Designing a minibinder against a bacterial glutaredoxin

The target was glutaredoxin from an Acidobacteriota bacterium.

Target sequence: MSSELKQQVEDLIVNNPVHVFMKGTPEWPQCGFSKATCDALRSIDVQFTATNVLEDLDDYRATLLDVAAWPTIPQVFIGGDFVGGCDIVLEMLRNGELEEKIGALTEE

Starting minibinder: PSADARRALELLERMKELMTESERERFVKHVREQAEKGTEAARETMLQGAKSVVMEVFGENGEPELSREFSAVFDGAKEAIYEWLMRFLAAN

Predicted complex (target, then binder):
Amino acid sequence: MSSELKQQVEDLIVNNPVHVFMKGTPEWPQCGFSKATCDALRSIDVQFTATNVLEDLDDYRATLLDVAAWPTIPQVFIGGDFVGGCDIVLEMLRNGELEEKIGALTEE
Amino acid sequence: PSADARRALELLERMKELMTESERERFVKHVREQAEKGTEAARETMLQGAKSVVMEVFGENGEPELSREFSAVFDGAKEAIYEWLMRFLAAN
């Protein structure tokens, strides 16, 4: 894990209101879990940014484990907070918490 | 133990047989960090992370039906899964 990559990951998390570390891109997801996560965000018209971790998988896995202690990809960050992976995001969509978390970004 | 609990434990043992060393290391770190926090929220995060690992390992090993089965029994098996995770952490 390079200190440059960790800084880049932390900057992505802080500077983007909704950021997804995923396998592939939102246009070309490479994993069903990554695809489902993007679909959930799109279903409520959320604008989000994404990092394709396959471009440097081992380093991203090590870095994200250090940052969030979450063992799998995808990983979703909202307002700088780690929210979860695919299953957590889908559950939050079903119970309305995803919309609440997104809505909180515009509150003081 | 309930039927959901027994099946969940069988699936966890199967997943453990399939996981790579890298997956094991990430799983151990996740479980350890949540256990050290000791809160109810951390316990739930621990369980959700474990479910995610099970689904990843089964998916990667051509066992997607076992992933769906684990998801189906998960909510009814959380106490048993937590106890399994504590034994797993102690062994690693």

Every structure and binding effect described here was predicted by a model, and none was measured in an experiment.

We began with H30V, in the binder's second helix. His30 hydrogen-bonded to the backbone of the target's Ala69 and rested against Trp70 and Pro71 in the same loop. The variant was a far poorer predicted binder, and the model could not place it reliably. Valine probably lacked the reach and flat face of the ring.

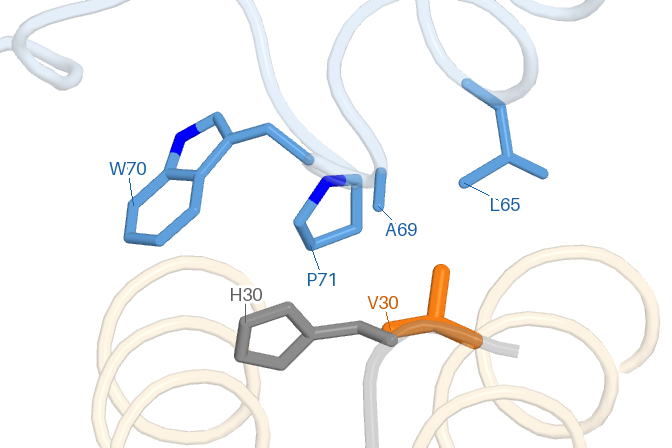
H30V near the target's Leu65, Ala69, Trp70 and Pro71, with the old side chain gray, the new one orange and target residues blue. Each close-up shows one of several predicted models, with close polar atoms joined by dashes; the text counts only contacts that most of the models share.

Q48R, in the third helix, replaced a glutamine that lay against the target's Trp70 and Ile88. The predicted effect was positive, and this variant became the incumbent, the design on which we built next. Arginine kept those contacts and added salt bridges to Asp87 and Glu91. Its long stem and positive tip seemed to suit a hydrophobic patch bordered by acids.

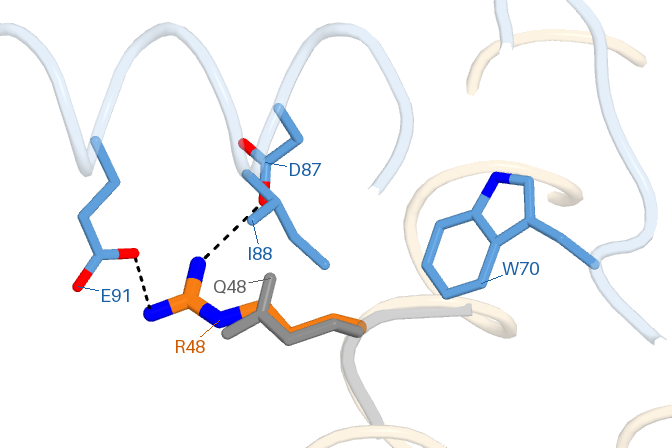
Q48R with the target's Trp70, Asp87, Ile88 and Glu91.

E33L changed a second-helix glutamate that only grazed the target's Ala69. Predicted binding was essentially unchanged, so the incumbent stayed. Leucine settled against Ala69, and the binder's Gln34 gained a hydrogen bond to that residue's backbone, while the binder's Arg26 lost one to the backbone of Pro71. The gains and the loss may have canceled.

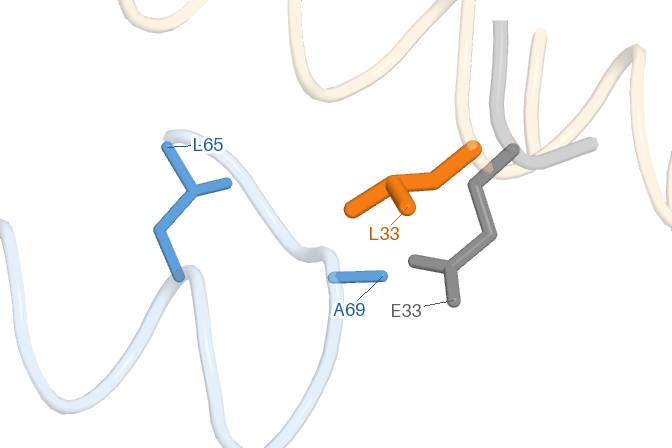
E33L with the target's Leu65 and Ala69.

Next came S52N, in the third helix, where serine sat against the target's Trp70. By the model, the variant was much less likely to bind. Asparagine touched Trp70 and Thr72 and hydrogen-bonded to Asp87, while the binder's Glu56 left Thr72 and paired with the target's Arg61. These contacts did not readily explain the drop, though the site may have had room only for a small residue.

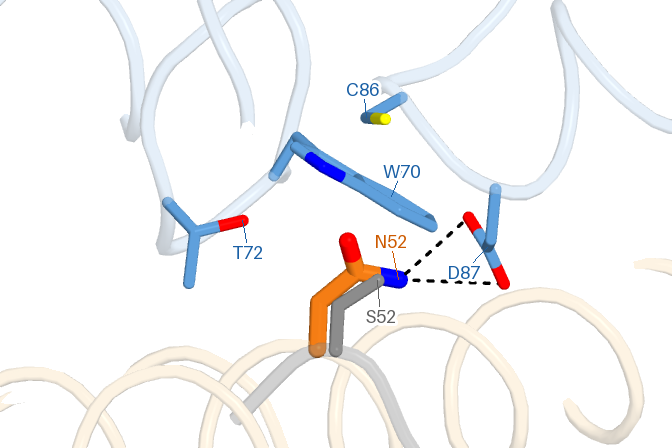
S52N with the target's Trp70, Thr72, Cys86 and Asp87.

With H30F we returned to the histidine, which in the incumbent touched the target's Pro71 and hydrogen-bonded to the Ala69 backbone. Predicted binding was far stronger, and the variant, carrying Arg48 and Phe30, took over as incumbent. Phenylalanine lay across Leu65, Ala69 and Pro71, apparently filling a hydrophobic site well enough to make the hydrogen bond dispensable. Elsewhere, the binder's Arg26 traded its bond to Pro71 for a salt bridge to Asp58, its Val53 reached Thr72, and its Glu56 paired with Arg61.

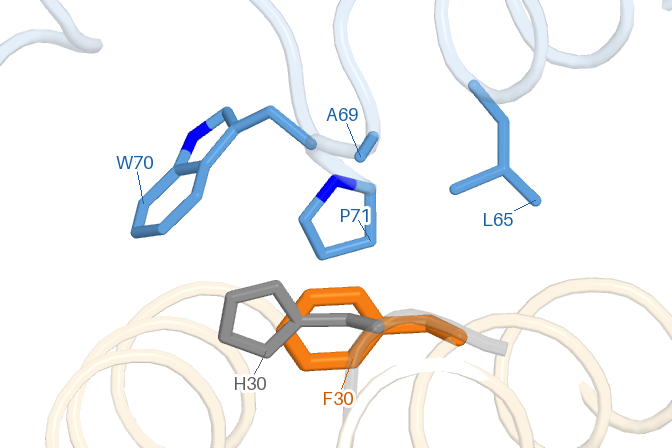
H30F with the target's Leu65, Ala69, Trp70 and Pro71.

E56A shortened a third-helix glutamate that formed salt bridges with the target's Lys23 and Arg61, leaned on Thr72 and hydrogen-bonded to the backbone of Ile73. The predicted effect was strongly negative. Alanine only brushed Phe33 and Thr72, and the binder's Arg26 lost its bridge to Asp58. Removing the carboxylate presumably left this basic site without a key partner.

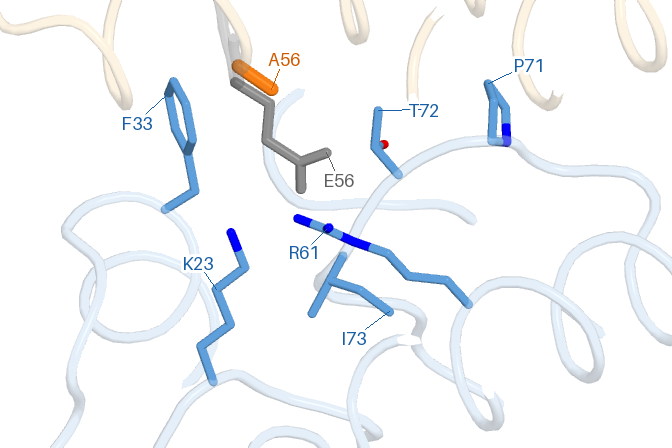
E56A with the target's Lys23, Phe33, Arg61, Pro71, Thr72 and Ile73.

G49Y, also in the third helix, replaced a glycine in faint contact with the target's Trp70 and Pro71. This was expected to hurt badly, and no dependable arrangement of the complex emerged. The helix probably ran too close to the target's loop to admit a tyrosine.

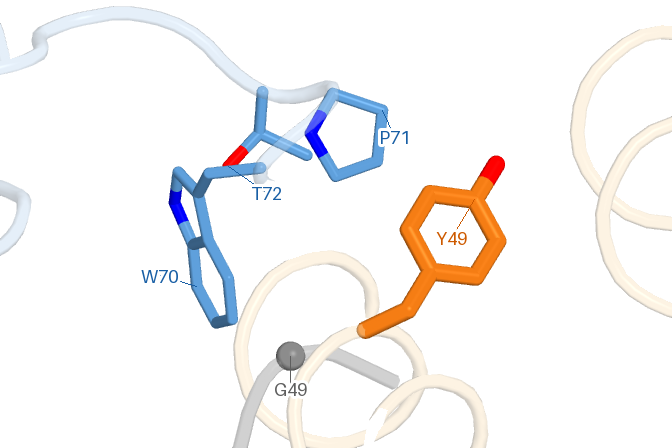
G49Y with the target's Trp70, Pro71 and Thr72.

F30M exchanged the ring that covered the target's Leu65, Ala69 and Pro71 for a flexible chain. The variant was a much poorer predicted binder, and its placement was uncertain. Methionine, like valine, is hydrophobic, so the site seemed to need the shape of an aromatic ring as well.

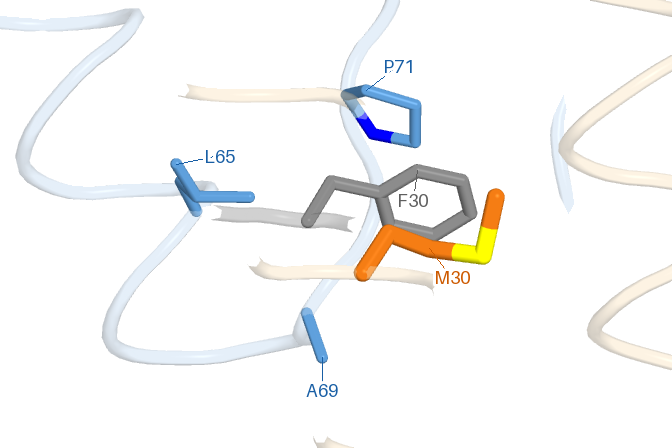
F30M with the target's Leu65, Ala69 and Pro71.

E33K reversed the charge of the binder's Glu33, which by then had no consistent contact with the target. Predicted binding was weaker. Yet lysine formed a salt bridge with Asp66, hydrogen-bonded to the Leu65 backbone and touched Ala69, and the binder's Phe30 reached Trp70. The binder's Arg26 did lose its bridge to Asp58, so the new contacts may have come at the expense of a better arrangement.

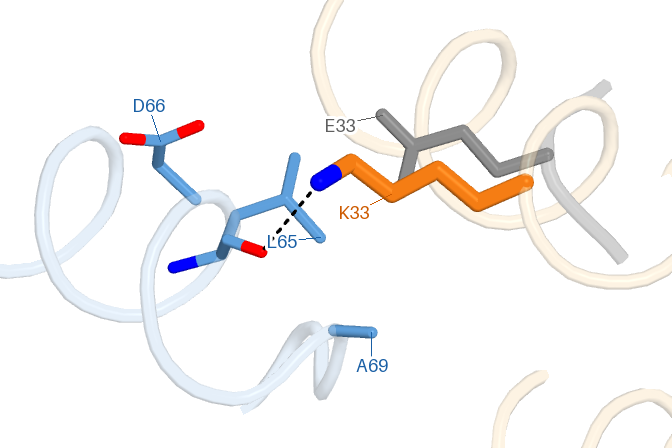
E33K with the target's Leu65, Asp66 and Ala69.

E56F put an aromatic ring in place of the glutamate that engaged the target's Lys23, Arg61, Thr72 and Ile73. The model judged this variant far less likely to bind and could not settle on a position for it. Phenylalanine offered neither charge nor a hydrogen-bond acceptor, which likely made it a poor match for this polar site.

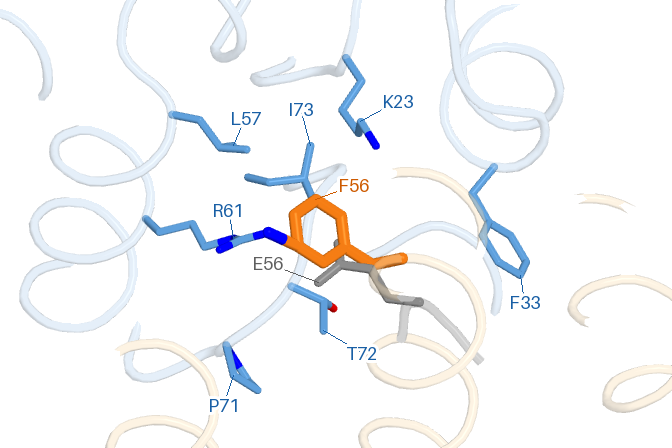
E56F with the target's Lys23, Phe33, Leu57, Arg61, Pro71, Thr72 and Ile73.

E56K substituted lysine for the same glutamate, the partner of the target's Lys23 and Arg61. The predicted effect was sharply negative, again without a trustworthy complex. A positive charge facing those basic residues would plausibly have turned attraction into repulsion.

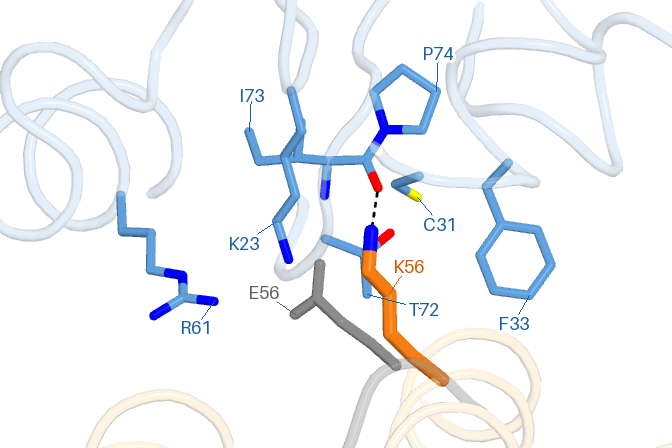
E56K with the target's Lys23, Cys31, Phe33, Arg61, Thr72, Ile73 and Pro74.

Farther along the third helix, G59E replaced a glycine that made no lasting contact with the target. The variant was a better predicted binder and became the incumbent, adding Glu59 to Phe30 and Arg48. Glutamate lay against the target's Phe33 without forming a salt bridge. Its carbon stem may have covered part of that ring, and glutamate also generally favors a helix more than glycine does.

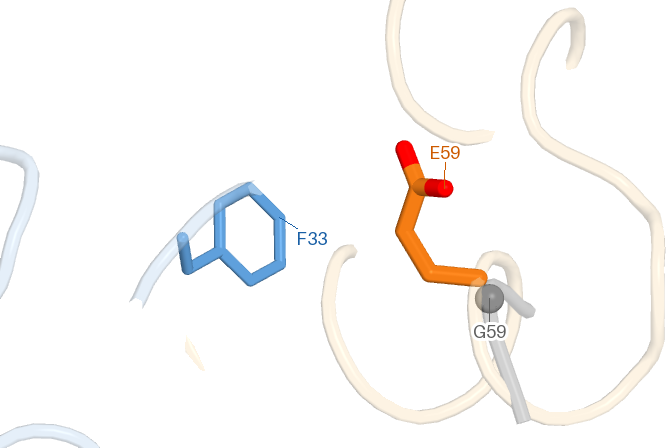
G59E with the target's Phe33.

E59Y then swapped that glutamate, resting on the target's Phe33, for tyrosine. The replacement was expected to hurt. Tyrosine also touched Phe33, but the binder's Ser52 lost its hydrogen bond to the target's Thr72. Perhaps the bulkier side chain nudged the helix away from its preferred position.

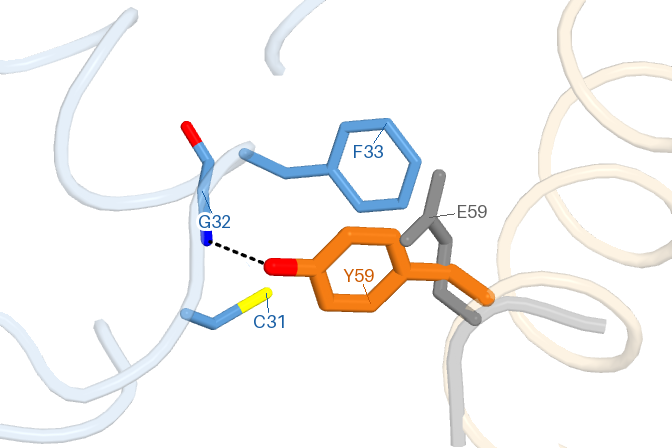
E59Y with the target's Cys31, Gly32 and Phe33.

M55I altered another third-helix residue that lay on the target's Phe33. Predicted binding was much weaker. Isoleucine still touched Phe33, so the contacts alone gave no explanation. Its branch near the backbone may have fitted less well than methionine's longer, pliable chain.

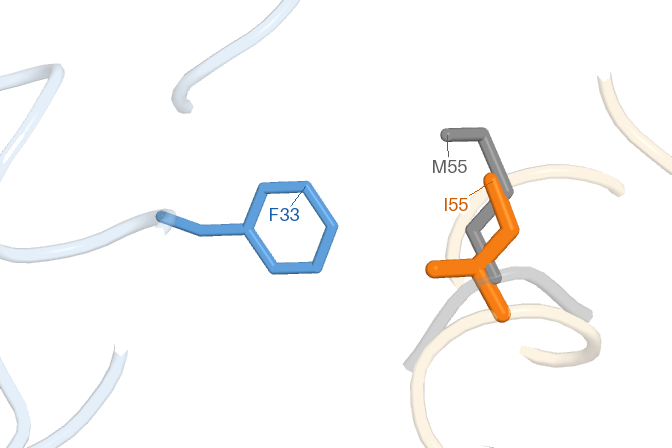
M55I with the target's Phe33.

E56L placed leucine where glutamate had bridged the target's Lys23 and Arg61, touched Thr72 and bonded to the Ile73 backbone. The result was a far poorer predicted binder. Leucine rested on Phe33 and Thr72, while the binder's Arg26 parted from Asp58 and its Phe30 from Leu65. Hydrophobic contact apparently could not make up for the lost polar network, even at a similar side-chain size.

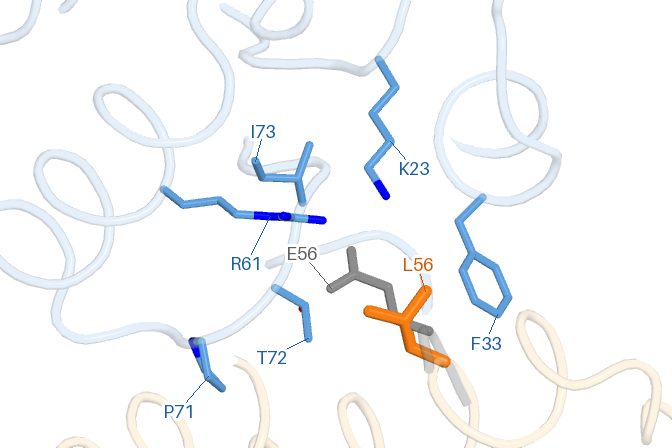
E56L with the target's Lys23, Phe33, Arg61, Pro71, Thr72 and Ile73.

E56Y put tyrosine in place of that glutamate, with its ties to the target's Lys23, Arg61, Thr72 and Ile73. The predicted effect was heavily negative. Tyrosine did hydrogen-bond to Lys23 and Arg61, but salt bridges from the binder's Arg26 to Asp58 and from its Glu60 to Arg61 disappeared. A neutral hydroxyl on a large ring seemed a poor substitute for a carboxylate.

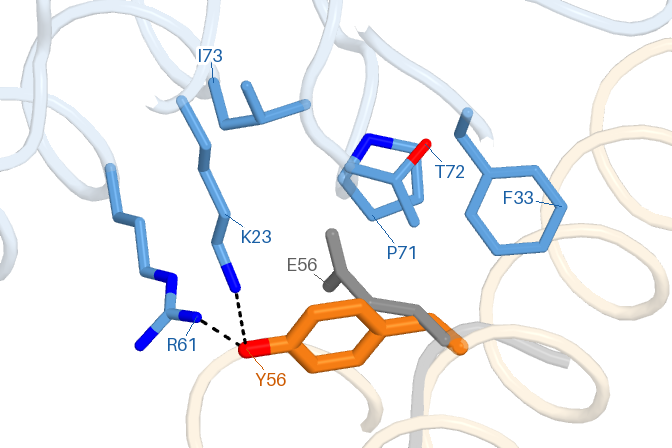
E56Y with the target's Lys23, Phe33, Arg61, Pro71, Thr72 and Ile73.

The best design overall carried H30F, Q48R and G59E. It was a far better predicted binder than the starting design, and the model was confident of its interface.

Final sequence: PSADARRALELLERMKELMTESERERFVKFVREQAEKGTEAARETMLRGAKSVVMEVFEENGEPELSREFSAVFDGAKEAIYEWLMRFLAAN

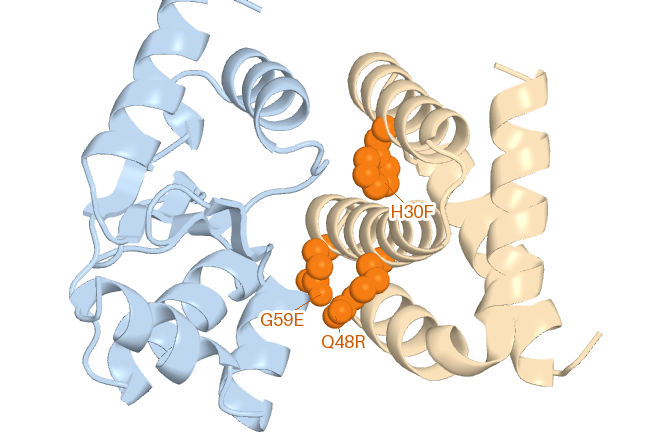
The final complex, with the target pale blue, the binder pale orange and side chains that differ from the start shown as orange spheres.

So what did this target want from a binder? The predictions favored glutamate at binder position 56, facing the target's Lys23, Arg61 and Ile73 backbone; the small, aliphatic, aromatic and positive substitutes tried all fared far worse. They favored phenylalanine at position 30, over the target's Leu65, Ala69 and Pro71, and arginine at 48, beside Ile88 and Glu91. Against the target's Phe33, they preferred methionine to isoleucine at 55, and glutamate to glycine or tyrosine at 59. The binder's Glu23, Arg26, Lys51 and Glu60 supplied further salt bridges, though they were never varied.

The predictions argued against enlarging the binder's Gly49 or Ser52 beside the target loop from Trp70 to Thr72, against valine or methionine at position 30, and against lysine at 33. Extra contacts alone did not ensure stronger predicted binding: the favored replacements matched the local shape and charge while leaving most of the existing interface in place.